The starting design is a 125-residue nanobody directed at an FHA domain-containing protein from Eubacteriales. All structures and outcomes described here are computed predictions, and none comes from an experiment.

Target sequence: MTYVNNTHTMRVTRSLAMSSELSGAMICVRGAAVGKMIMLPSDKRMIVGRDSSVCNYAVSGLKVSRKHLEITYIGAMNKYRVVDYSSNGTFIGNHERLKKNYEYYLEPRTELKLGNSENIYKLK

Starting nanobody: QVQLVESGGGSVQAGGSLRLSCAASGNISSVKAYGWFRQGPGKEREGVASIITDDGKTYYTDSVKGRFTISQDNAKNTIYLQMNSLKPEDTAMYFCAGALQPGTGRILSAAFLYWGRGTQVTVSS

A model of the two together, with the target as the first chain:
């Protein structure tokens, strides 16, 4: 990334650099990987599930699908775009099941349950 | 991109009525549902009403059923919330929202992508 010192170029470069450096995260709060924090770079689609050959992040669990969900941190909105692809579901908040193949825009601190209560990630 | 601009808020005595309007512009053909949400002082934002653009099906939270009506005017690209029999507990900032897919009966803020800046409704006892 190249920085240029004139005012107009600096604004464009700084804006692009801030966007490309923005990252959300999720932390495992229940499951085999408790305590692990996974960085979610802004605007990068991250696939989560049991099958490491198709997922960016692999999660163990009897109720976790091979391709369970996709998650993208949207830095401009400070929200997480999530789409569920799973057989056993992805759940938020008070046990609300996400409709399969629908886009959701989740806020920081939302907890995601993958399949059941044995795999829970908190969005940062 | 879709822009949503609310209007029609104000102060009213309990038992009164107000009609909120939400003017939609931009790529509005992509919007499959509109919703009204509200946020009272110190409270979480909650769903109030929603309408599916294609078939006009509506959904309401229990606390407003029979008193509030959501509707759309496609010629004006405007969504309305008619609020009757207003109560002090209806006092809130009211937001218009748009979603890229039809709702499922629950009016979840997470399902809505586009948001207006809100219009204040104050109901005096």
């Amino acid at each position: 990334m190249t920085y240029v010192n004139n005012t107009h170029t600096m604004r464009v470069t700084r804006s692009l650099a801030m966007s490309s450096e923005l990252s959300g995260a999720m932390i495992c709060v229940r499951g085999a990987a408790v305590g692990k924090m996974i960085m979610l770079p802004s605007d990068k689609r991250m696939i989560v599930g049991r099958d490491s050959s198709v997922c960016n992040y692999a999660v163990s669990g009897l109720k976790v699908s091979r391709k369970h969900l996709e998650i993208t941190y949207i830095g401009a909105m400070n929200k997480y775009r999530v789409v569920d692809y799973s057989s056993n579901g992805t759940f938020i908040g008070n046990h609300e099941r996400l409709k399969k193949n629908y886009e959701y825009y989740l806020e920081p601190r939302t907890e995601l349950k993958l399949g059941n209560s044995e795999n829970i990630y908190k969005l940062k | 991109q879709v822009q949503l601009v609310e209007s029609g808020g104000g102060s009213v005595q309990a038992g009164g009525s107000l009609r909120l309007s939400c003017a939609a512009s931009g790529n509005i053909s992509s919007v499959k549902a509109y919703g009204w949400f509200r946020q009272g002082p110190g409270k979480e934002r909650e769903g109030v009403a929603s309408i599916i653009t294609d078939d006009g099906k509506t959904y309401y939270t229990d606390s407003v059923k029979g008193r509030f009506t959501i509707s759309q005017d496609n010629a004006k690209n405007t969504i309305y919330l008619q609020m009757n029999s207003l109560k002090p507990e209806d006092t809130a900032m009211y937001f218009c929202a748009g979603a890229l897919q039809p709702g499922t009966g629950r009016i979840l803020s997470a399902a809505f992508l586009y948001w207006g800046r809100g219009t204040q409704v104050t109901v005096s006892s």

Residues are numbered sequentially along each chain, not by an antibody scheme. The binder rests its CDR3 loop against the target's strands and adjoining loops. Binder R106 forms a salt bridge with target E96, which L108 also touches. Binder A110 and A111 lie against target Y104, and A110 makes a backbone-to-backbone hydrogen bond with target Y105. Binder Q101 meets target Y102 and E103, T104 meets target K99, and L113 meets target M77 and Y105.

Each variant is built on, and compared with, the best design so far, called the parent. All replacements are in the binder.

## Positions 106 and 108

The replacements are R to G at position 106 and L to R at position 108. Both old residues touch target E96, the arginine through a salt bridge.

The modelled interface deteriorates sharply, and the parent stays. The variant has no reliable placement on the target. Moving the positive charge along the loop apparently cannot substitute for the original pairing, though either replacement could be responsible.

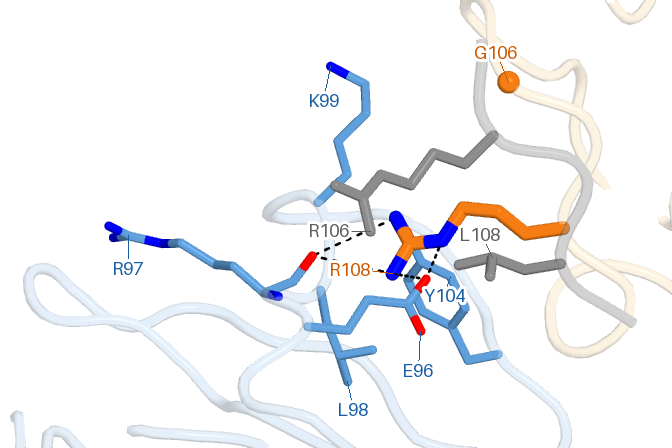
R106G and L108R near target E96, R97 and Y104, with old side chains in gray, new ones in orange and target residues in blue. Dashes in these pictures mark polar contacts in a single prediction; the discussion ignores those that don't recur across predictions.

## Positions 111 and 112

This variant changes A to L at position 111 and F to Y at position 112. The alanine lies against target Y104, while the phenylalanine only grazes target Y105.

The pair is predicted to be tolerated without real gain and is not kept. Both contacts persist, suggesting room for larger side chains but little extra surface for them to grip.

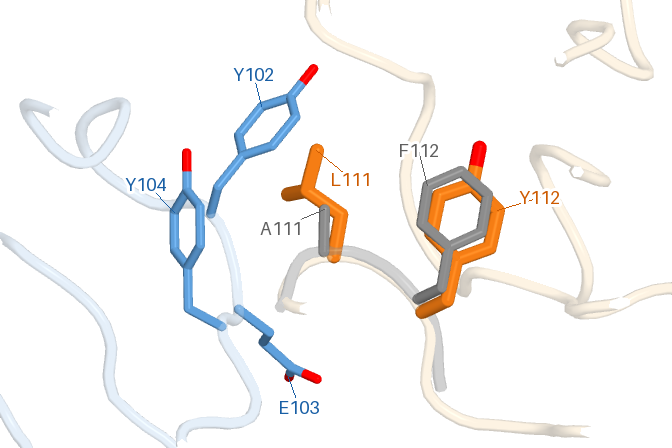
A111L and F112Y beside target Y102, E103 and Y104.

## Positions 100 and 112

Next come L to D at position 100 and F to L at position 112. Both old residues brush target Y105, and L100 also brushes target E103.

Together they are predicted to impair binding severely and are dropped. No dependable binding mode emerges. Aspartate might be repelled by target E103, or the two hydrophobic residues might normally support the loop's shape.

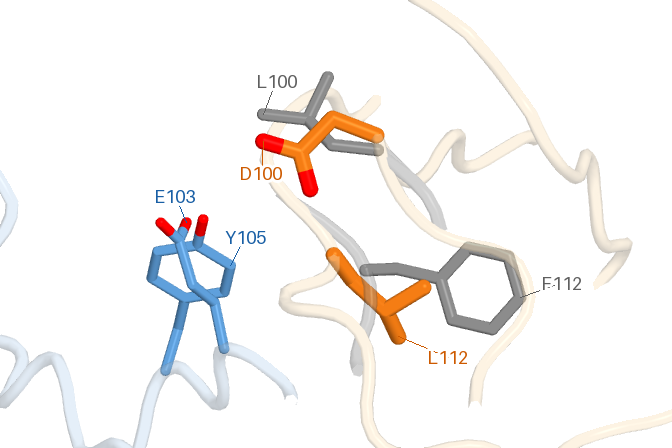
L100D and F112L near target E103 and Y105, with the variant laid onto the parent's pose.

## Positions 99 and 101

Here A to G at position 99 accompanies Q to K at position 101. The alanine has no lasting target contact. The glutamine touches target Y102 and E103 and hydrogen-bonds to the latter's backbone.

The combination is predicted to be highly damaging, so the parent stands. The binder's position becomes uncertain, perhaps because glycine loosens the base of the loop or lysine cannot reproduce the glutamine's contacts.

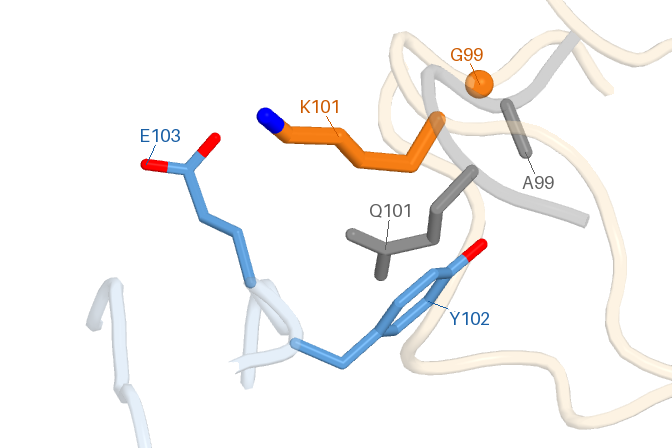
A99G and Q101K with target Y102 and E103.

## Positions 103, 105 and 113

The replacements are G to D at position 103, G to E at position 105 and L to K at position 113. Neither glycine engages the target steadily, while the leucine rests on target M77 and Y105.

The modelled interface improves greatly, and this variant becomes the parent. Binder D103 touches target K99 and Y102 and hydrogen-bonds to target Y104. Binder K113 keeps the leucine's partners, presumably through its long carbon chain, and E105 finds no steady partner. Binder T104 loses target K99, and L108 loses target E96. The aspartate's new contacts are a plausible source of the gain, but no variant isolates them.

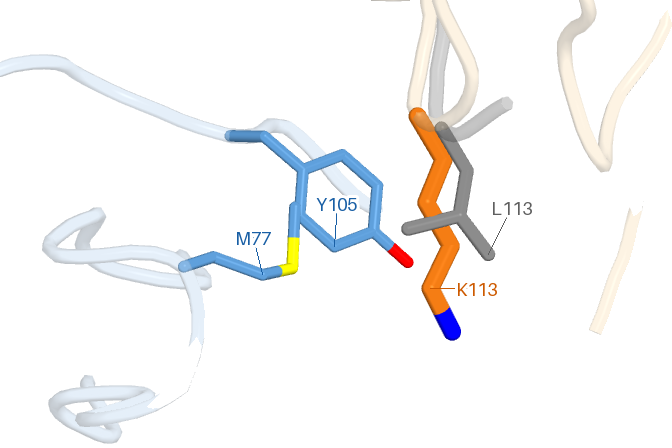
L113K against target M77 and Y105.

## Position 104

The single replacement is T to G at position 104, where the threonine now has no steady target contact.

It is predicted to be advantageous and is carried forward. The glycine just reaches target K99, while binder D103 loses its contact with target Y102. These contacts hardly explain the gain; glycine may let the loop turn more comfortably.

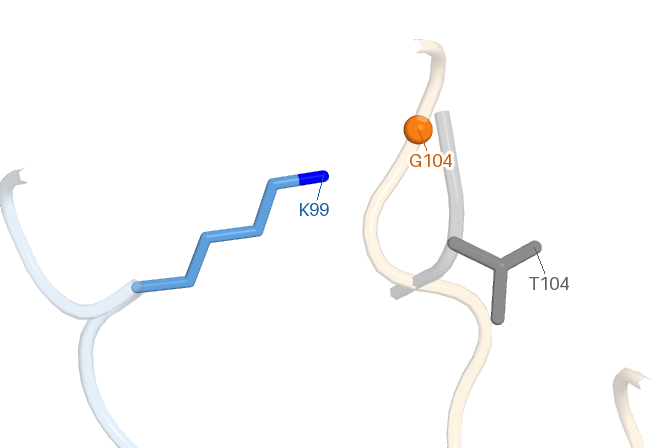
T104G near target K99.

## Positions 108 and 111

This variant combines L to I at position 108 with A to V at position 111. In the parent, both old residues lie against target Y104.

Predicted binding is heavily impaired, and neither is kept. Binder V111 still meets target Y104, but I108 only skims it. Binder Q101 loses its hydrogen bond, and framework R45 approaches the like-charged target K79. Binder D103 gains a salt bridge to target K99 and A110 gains contact with target Y104, evidently without compensating. Side chains that branch next to the backbone may shift the loop.

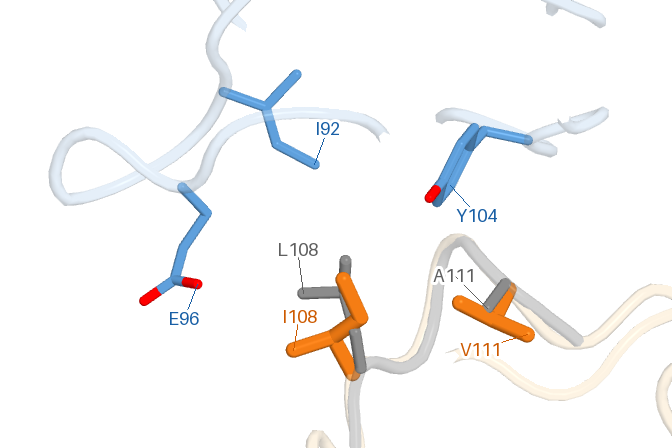
L108I and A111V near target I92, E96 and Y104.

## Positions 101 and 106

The replacements are Q to W at position 101 and R to D at position 106. The glutamine touches target Y102 and bonds to the target's E103 backbone. The arginine now pairs with target E96 and hydrogen-bonds to target Y104 and the R97 backbone.

The modelled interface deteriorates drastically, leaving the parent in place. No trustworthy complex forms. An acid facing target E96 is a likely cause, although the bulky tryptophan may contribute.

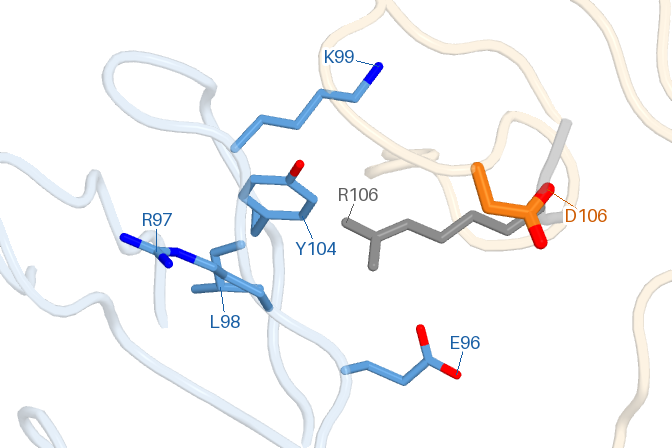
R106D near target E96, R97 and Y104, with the variant laid onto the parent's pose.

## Position 54

In CDR2, the replacement is D to S at position 54, a residue with no persistent target contact.

Predicted binding is essentially unchanged, and the parent is retained. Serine also stays clear of the target, so this charge seems to matter little to the interface.

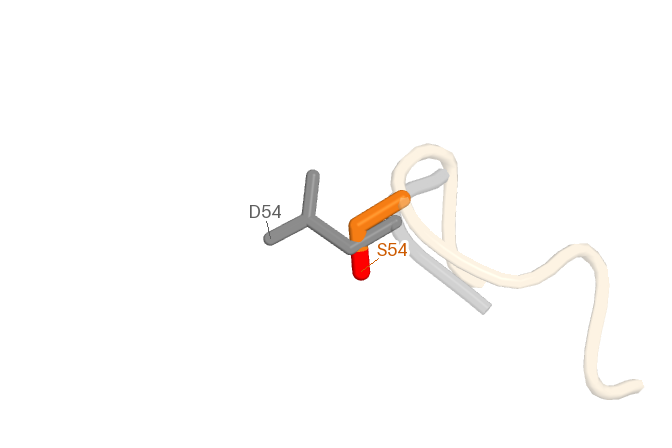
D54S, with no target residue close enough to be drawn.

## Position 101

This variant changes Q to T at position 101, where glutamine contacts target Y102 and the E103 backbone.

The replacement is predicted to impair binding and is set aside. Threonine still touches target Y102, as binder D103 now does too, but the hydrogen bond is gone. The shorter side chain probably gives up that bond without adding surface in return.

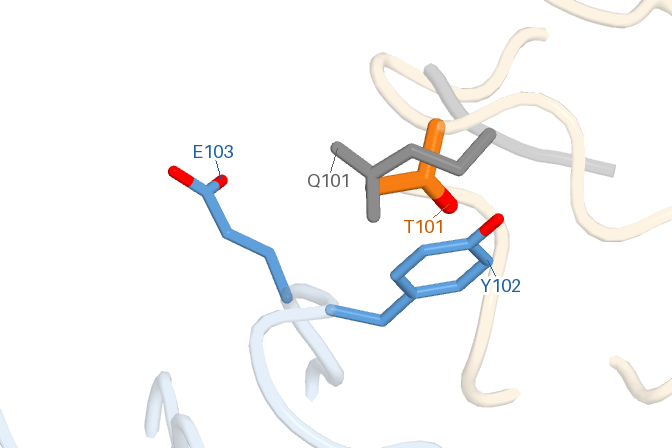
Q101T beside target Y102 and E103.

## Position 112

The replacement is F to P at position 112, where the ring only glances off target Y105.

This is predicted to be very damaging and is not adopted. The faint contact remains and binder L108 regains target E96, so contacts do not explain the loss. Proline may distort the backbone near binder A110, or the ring may be needed to support the loop.

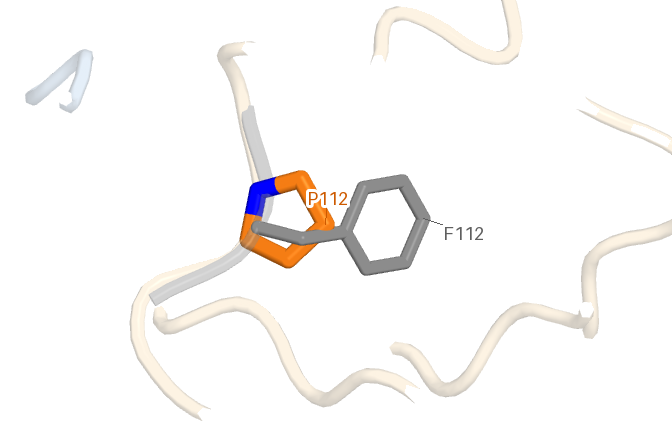
F112P, with no target residue near enough to be drawn.

## Positions 101 and 102

Here Q to F at position 101 joins P to V at position 102. The glutamine contacts target Y102 and the E103 backbone, and the proline lightly touches target K99 and Y102.

The modelled interface improves, making this the parent. Binder F101 lies against target Y102 and Y104, and the V102 backbone hydrogen-bonds to target K99. The glutamine's bond is lost, as is binder L108's contact with target Y104. Aromatic packing may supply what threonine could not, and removing proline may free the backbone, but their shares cannot be separated.

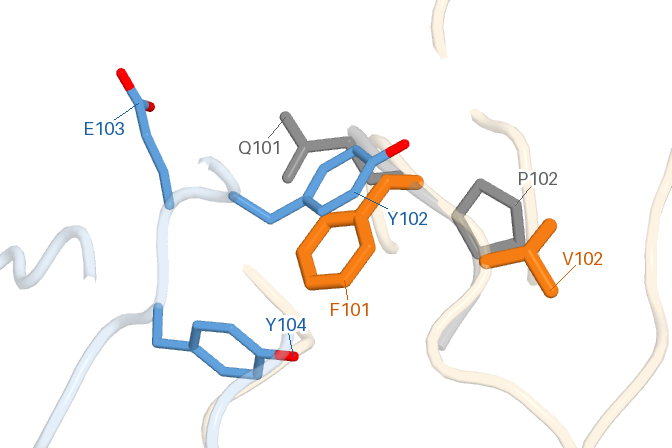
Q101F and P102V with target Y102, E103 and Y104.

## Position 113

This variant changes K to F at position 113, where lysine lies along target Y105.

The change is predicted to impair binding severely, and lysine stays. The binder no longer settles convincingly on the target. Since leucine and lysine both fit here, a rigid ring may be the wrong shape.

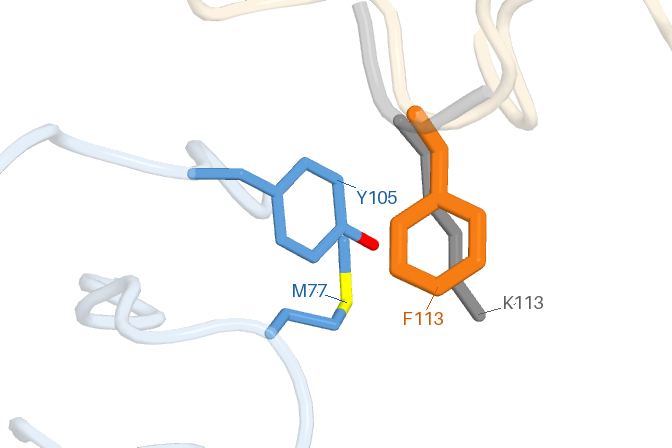
K113F near target M77 and Y105.

## Positions 106, 112 and 113

The replacements are R to K at position 106, F to V at position 112 and K to R at position 113. The arginine links target E96, R97 and Y104, the phenylalanine grazes target Y105, and the lysine rests on it.

The set is predicted to be strongly damaging and is discarded. No clear binding arrangement remains. Lysine keeps the charge at 106 but may not match arginine's spread of hydrogen bonds; the other replacements could matter too.

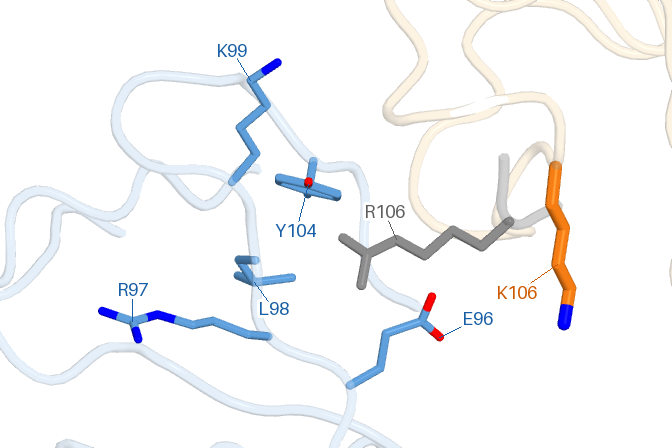
R106K near target E96, R97 and Y104.

## Positions 106, 110 and 112

This variant makes R to L at position 106, A to K at position 110 and F to Y at position 112. The arginine bonds to target E96, R97 and Y104. The alanine touches target Y104 and pairs with the Y105 backbone, and the phenylalanine brushes that same Y105.

The modelled interface deteriorates badly, so the parent holds. The binder's placement is unresolved. Tyrosine at 112 was tolerated earlier, which points toward the lost arginine bonds or crowding by lysine at 110.

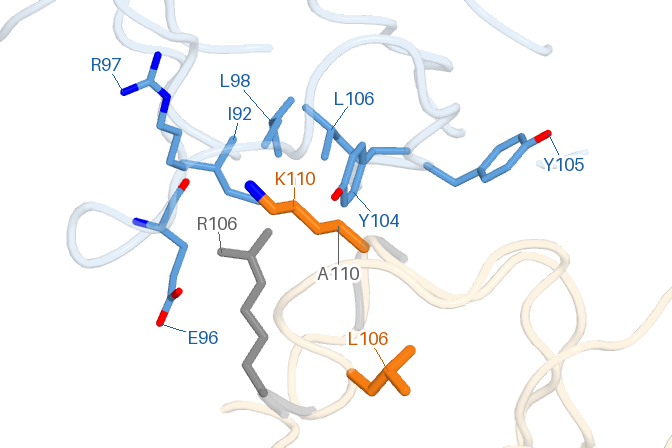
R106L and A110K near target E96, R97, Y104 and Y105, with the variant laid onto the parent's pose.

## The resulting design

The best design overall carries binder F101, V102, D103, G104, E105 and K113. Its interface is confidently modelled, and its predicted binding is far better than the start's.

Final nanobody: QVQLVESGGGSVQAGGSLRLSCAASGNISSVKAYGWFRQGPGKEREGVASIITDDGKTYYTDSVKGRFTISQDNAKNTIYLQMNSLKPEDTAMYFCAGALFVDGERILSAAFKYWGRGTQVTVSS

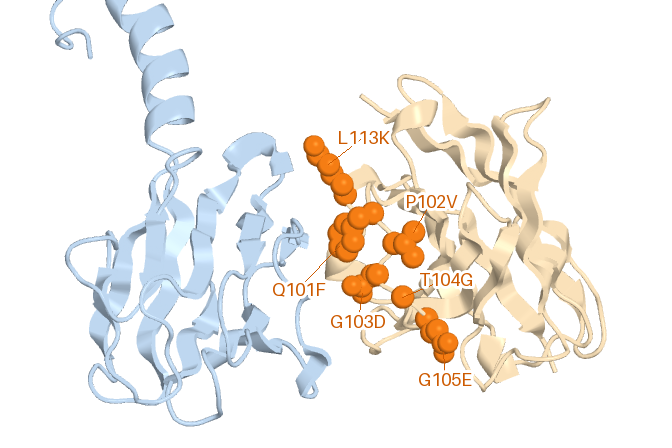
The final complex, with the target in pale blue, the binder in pale orange and side chains that differ from the start as orange spheres.

## What the target wants

The predictions favor a CDR3 gathered around target Y104, which binder F101, D103, R106, A110 and A111 all contact. They favor arginine at binder position 106, pairing with target E96 and bonding to the R97 backbone. Every variant lacking it fares far worse, though each has other replacements too.

The favored loop has phenylalanine at 101 with valine at 102, aspartate at 103 as a hydrogen-bond partner, and glycine at 104. Leucine at 108 covers target I92 and E96, alanine at 110 pairs with the target's Y105 backbone, and lysine at 113 lies along that tyrosine. Position 111 accepts alanine or leucine, and 112 accepts phenylalanine or tyrosine. Outside the loop, binder R45 adds a salt bridge to target E107.

The predictions most directly disfavor proline at 112, phenylalanine at 113 and, less strongly, threonine at 101. Isoleucine at 108 with valine at 111 is also best avoided.